Substitutions in a minibinder against beta-lactamase

The target is beta-lactamase, with this sequence: MESSRVRRSRRSRPSRRRPLMYTALASVAIVGATAGGTVYMKAQAHSATPSVSSAPSPASAAGSQEASVEPVTQPTVDYDKLLADAMESVTVPDDADVSVAVLDLDSGESATYGDAAFDTASIVKVDILAALLLQAQDEDRHLTAAEKSYATTMIENSDNVSASALWRIIGKAEGLDAANERLGLTSTEGGDGMLWGLTQTTAADQLTLLQQVFGDDSALSSASQEYVQGLMGQIAADQHWGVSAAAEGSAWALKNGWLPRSTTGLWDINSVGRVTASDGNEYLVAVVSNGNATKEKGISLVESAAKTAVAVFTG

The starting minibinder has this sequence: MTNKEKIEEIYKEAKEKIKQSPNEGEAFEIAEKAMKLLSGIEEMTEEEKDYAYEFYWKLLGGIK

All structures and changes in binding described here come from computation, and none has been measured.

The first mutant, M44L, is expected to bind more weakly than the starting design. Binder residue 44 lies in a loop, where neither methionine nor leucine keeps a steady contact with the target. The binder shifts on the target, but the contacts do not explain the loss. The starting design remains the current lead.

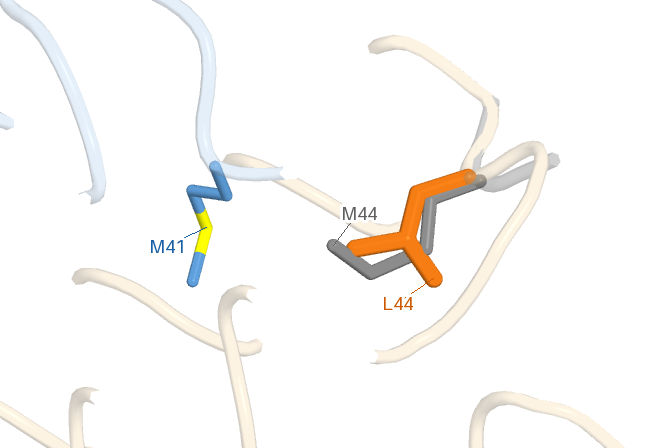
M44L is shown with target Met41, the old binder overlaid on the new pose, with the old side chain gray, the new one orange and the target residue blue. Here and below, any dashes link polar atoms that lie close in one sampled model; some don't hold up in repeat predictions, and the text doesn't count them.

The F28D+E32N+S39T+K49E mutant is predicted to bind the target far worse. In the current lead, Phe28 in binder helix 2 rests against target Pro260 and Trp267, binder Glu32 grazes target Pro260 and Ser262, and binder Ser39 and Lys49 have no lasting partners. The mutant cannot be placed reliably on the target. Trading an aromatic ring for a charge beside nonpolar rings is a plausible cause, though this mutant does not isolate it.

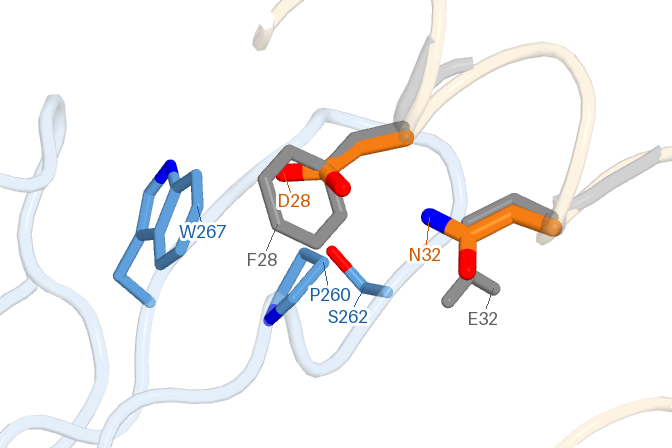
F28D and E32N are overlaid on the earlier pose beside target Pro260, Ser262 and Trp267.

For E54L, computed affinity falls sharply relative to the current lead. Glu54, in binder helix 3, forms a salt bridge with target Arg168 and lies against target Ser164 and Met194. With leucine, no dependable binding pose emerges. Leucine offers nonpolar surface but cannot pair with arginine, which suggests that the carboxylate matters here.

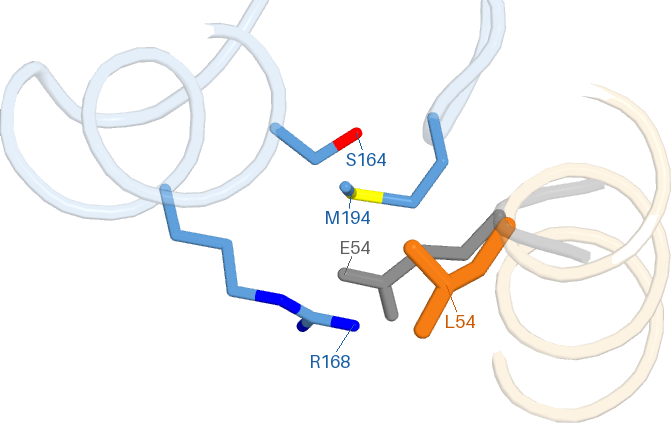
E54L is overlaid on the earlier pose with target Ser164, Arg168 and Met194.

With K49R applied, binding is predicted to be roughly maintained. The substitution preserves a positive charge in binder helix 3, and neither side chain holds on to the target. The pose shifts and binder Glu32 gains a hydrogen bond to target Ser262, but no clear advantage follows, so the current lead keeps Lys49.

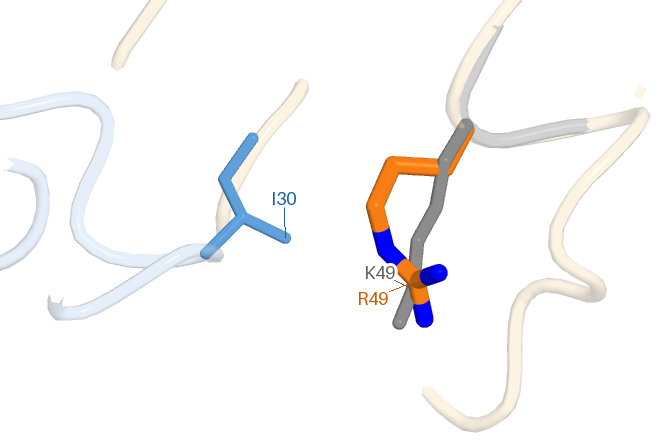
K49R is shown with target Ile30, the old binder overlaid on the new pose.

On this prediction, D50V would make binding much weaker. Asp50, a turn away from Glu54 in binder helix 3, pairs with target Lys172 and touches target Met194. Valine is uncharged, and its branching near the backbone suits a helix poorly. Either feature could explain why the mutant has no convincing placement.

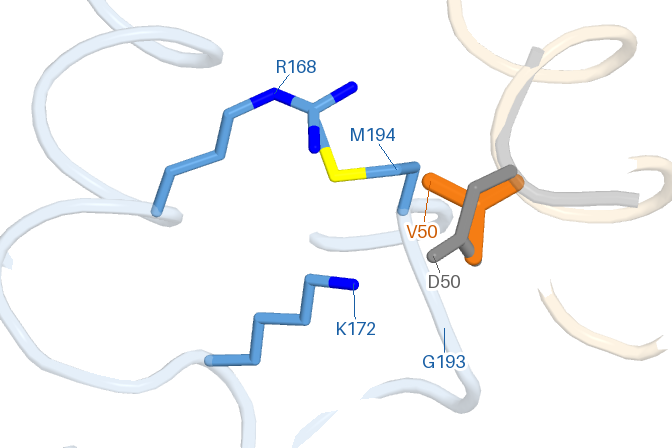
D50V is overlaid on the earlier pose with target Arg168, Lys172, Gly193 and Met194.

If M35N is made, the binder is expected to bind far worse. Met35, in binder helix 2, only brushes target Leu195, yet the asparagine version has no reliable pose. So slight a contact does not account for the result. A short polar residue may support the helix less well than methionine does.

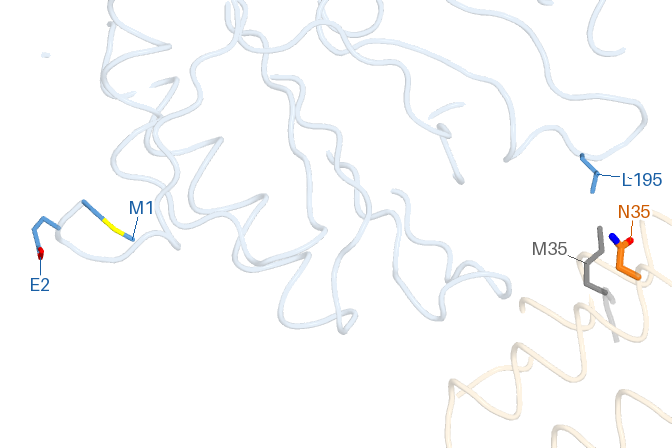
M35N is shown with target Met1, Glu2 and Leu195.

D50L is expected to weaken binding greatly. It removes the binder carboxylate that pairs with target Lys172, and the pose becomes uncertain. Leucine is comfortable in helices and could in principle sit against target Met194, yet it fares as badly as valine. The lost charge is therefore a likelier explanation for both results than helix preference.

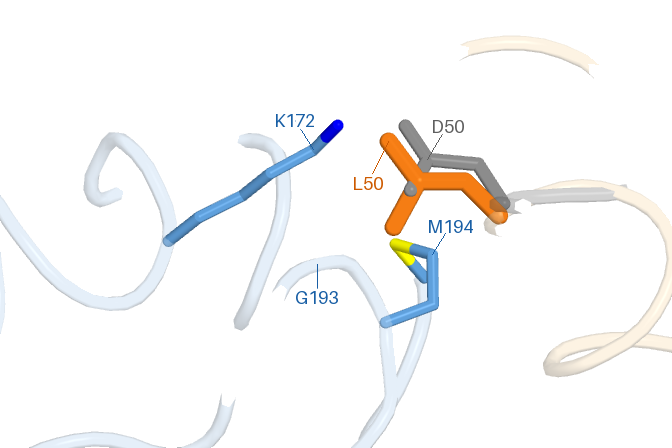
D50L is overlaid on the earlier pose with target Lys172, Gly193 and Met194.

The F28L+E32V+E54Q+G61R mutant is modelled as binding far worse. The binder gives up the ring that meets target Pro260 and Trp267, along with the charge that pairs with target Arg168. Valine also replaces a glutamate that skims target Pro260 and Ser262, and bulky arginine replaces a helix 3 glycine close to target Asn160. No trustworthy pose results. The loss at binder position 54 echoes E54L, but the blame cannot be assigned to any one substitution.

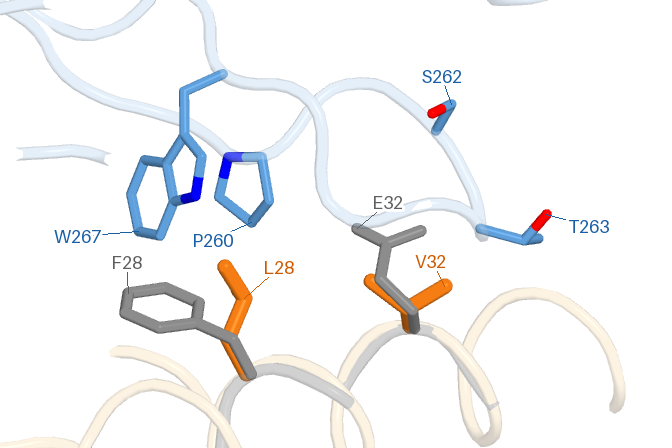
F28L and E32V are overlaid on the earlier pose with target Pro260, Ser262, Thr263 and Trp267.

For F28M+M35N+S39Y+Y53M, predicted affinity drops far below that of the current lead. Flexible methionines replace the binder rings of Phe28, against target Pro260 and Trp267, and Tyr53, against target Leu195, while binder Ser39, which has no steady partner, becomes a large tyrosine. The new contacts are unknown because the pose is unresolved. M35N is very damaging alone, so this mutant says little about the other substitutions.

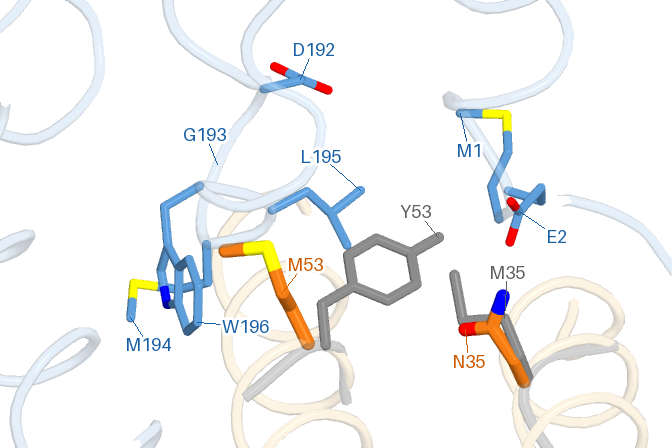
Y53M and M35N are overlaid on the earlier pose, with target residues including Asp192, Gly193, Met194, Leu195 and Trp196.

With S39T applied, computed binding stays about the same. Threonine adds a methyl group in binder helix 2 and, like serine, makes no persistent contact with the target. The pose shifts and binder Lys58 parts from target Val161, apparently at little cost. The starting design is still the current lead.

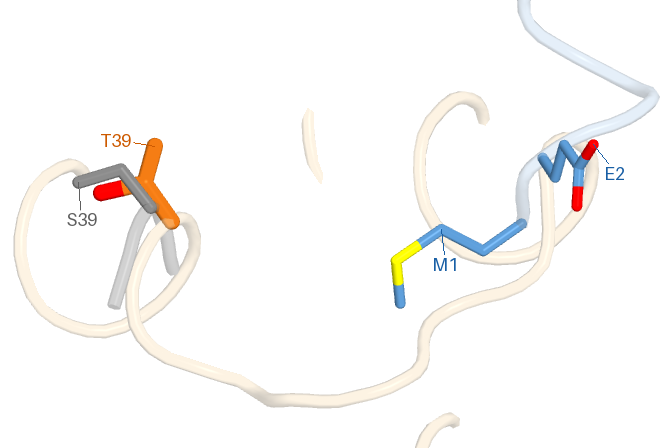
S39T is shown with target Met1 and Glu2.

On this prediction, Y53E would make binding stronger. Tyr53, in binder helix 3, simply leans on target Leu195. Glutamate keeps that contact, forms a salt bridge with target Arg18, touches target Met21 and hydrogen bonds to the backbone of target Met194. As the pose shifts, binder Met35 settles against target Tyr22 and binder Glu46 also pairs with target Arg18. Glutamate probably suits this spot because its carbon stem can still meet the leucine while its charged tip reaches polar partners. This mutant becomes the current lead.

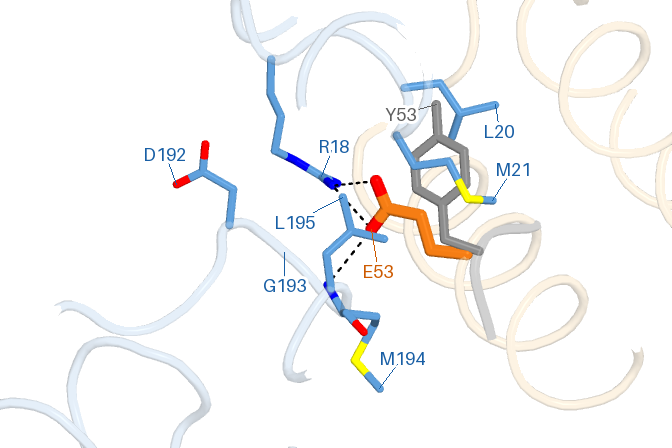
Y53E is shown with target residues including Arg18, Met21, Met194 and Leu195, the old binder overlaid on the new pose.

If W57M is made in this new lead, the binder is predicted to bind much worse. Trp57, in binder helix 3, nestles among target Asn160, Leu195, Trp196, Gly197 and Leu259. It hydrogen bonds to the backbone of target Met194, and its own backbone bonds to target Asn160. Methionine instead lies against target Ser164 and Ala165, in a different pose. It has neither the broad face of the indole ring nor its hydrogen bond donor, so tryptophan appears to anchor the binder. Trp57 stays.

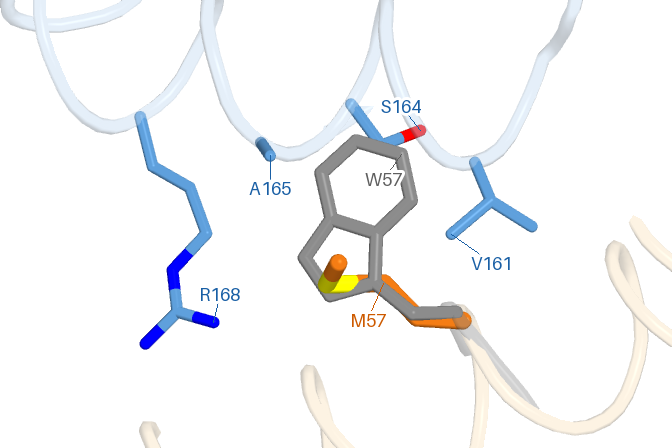
W57M is shown with target Val161, Ser164, Ala165 and Arg168, the old binder overlaid on the new pose.

F28Y+S39T+E43D+L60V is expected to improve binding. Binder Tyr28 retains the ring contacts with target Pro260 and Trp267 and adds a hydrogen bond to target Trp258, as its new hydroxyl would allow. The other binder positions change little: Thr39 grazes target Tyr22, where serine grazed both Leu20 and Tyr22; loop residue 43 still has no steady partner; and Val60 skims target Asn160 and Leu259 as leucine did. Elsewhere, binder Glu53 comes to rest against target Met194, while it and binder Met35 lose their packing with target Met21. The new hydrogen bond is an appealing explanation, but the gain belongs to the whole set, which is carried into the current lead.

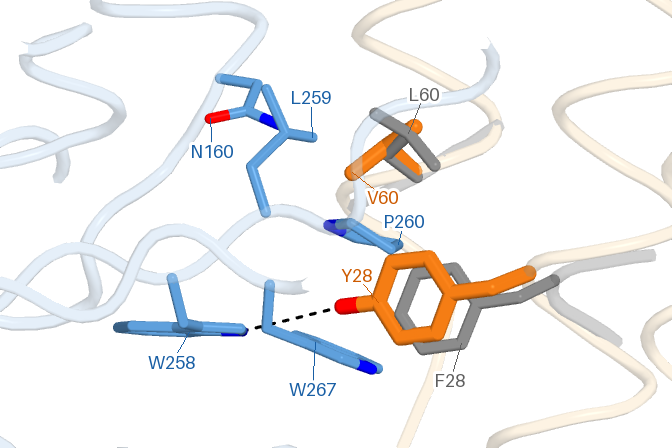
F28Y and L60V are shown with target Asn160, Trp258, Leu259, Pro260 and Trp267.

The M35W+T39W+E46N+D50L mutant is predicted to bind far worse than the current lead. Large tryptophans replace binder Met35 and Thr39 beside target Tyr22. The binder also loses Glu46, which pairs with target Arg18, and Asp50, which now pairs with both target Arg18 and Lys172. No credible pose is found. D50L was already very harmful alone in the starting design, and crowding or the further loss of charge may add to that. None of these substitutions is kept.

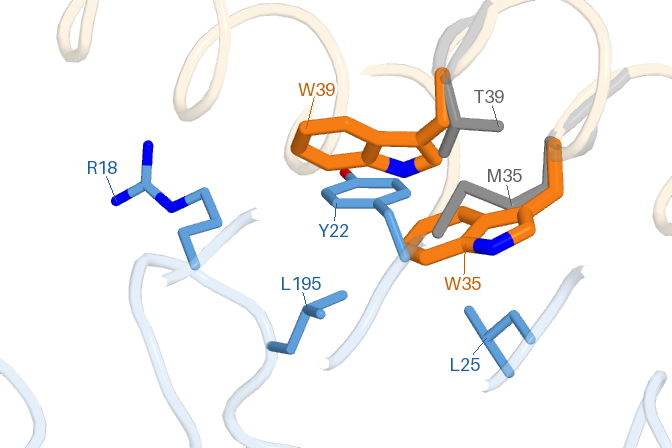
M35W and T39W are overlaid on the earlier pose with target Arg18, Tyr22, Leu25 and Leu195.

The best design overall carries F28Y+S39T+E43D+Y53E+L60V. It is predicted to bind far better than the starting design, and its interface is modelled with confidence.

Its sequence is: MTNKEKIEEIYKEAKEKIKQSPNEGEAYEIAEKAMKLLTGIEDMTEEEKDYAEEFYWKLVGGIK

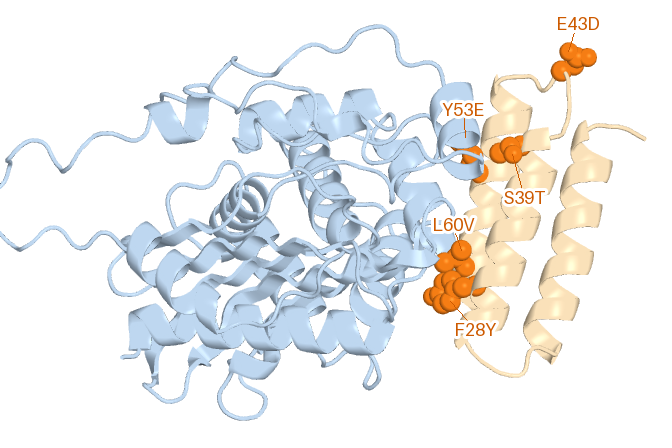
The whole final complex is shown with the target pale blue, the binder pale orange and the side chains that differ from the start as orange spheres.

The predictions favor a binder that brings aromatic anchors and an acidic helix face to this target. Binder position 57 calls for tryptophan, which fits among target Asn160, Leu195, Trp196, Gly197 and Leu259 and bonds to the backbone of target Met194. Binder position 28 appears to prefer a ring against target Pro260 and Trp267, with tyrosine also reaching target Trp258, although this position is only ever changed alongside others.

Along binder helix 3, the favored side chains are carboxylates that meet the target's positive charges: Asp50 for target Lys172 and Arg18, Glu54 for target Arg168, and Glu53 and Glu46 for target Arg18. Single substitutions support positions 50, 53 and 54, while the case for 46 rests mainly on its modelled contact. Methionine is favored over asparagine at binder position 35, beside target Tyr22. Binder Glu24 and Lys64 form further salt bridges, to target Lys295 and Asp238 respectively, but their worth is untested.

The predictions argue against making binder position 50 or 54 hydrophobic, or exchanging Trp57 for a slimmer side chain such as methionine. Conservative substitutions at binder positions 39 and 49 are tolerated, but M44L shows that even a mild change at a residue with no steady target contact can cost predicted affinity.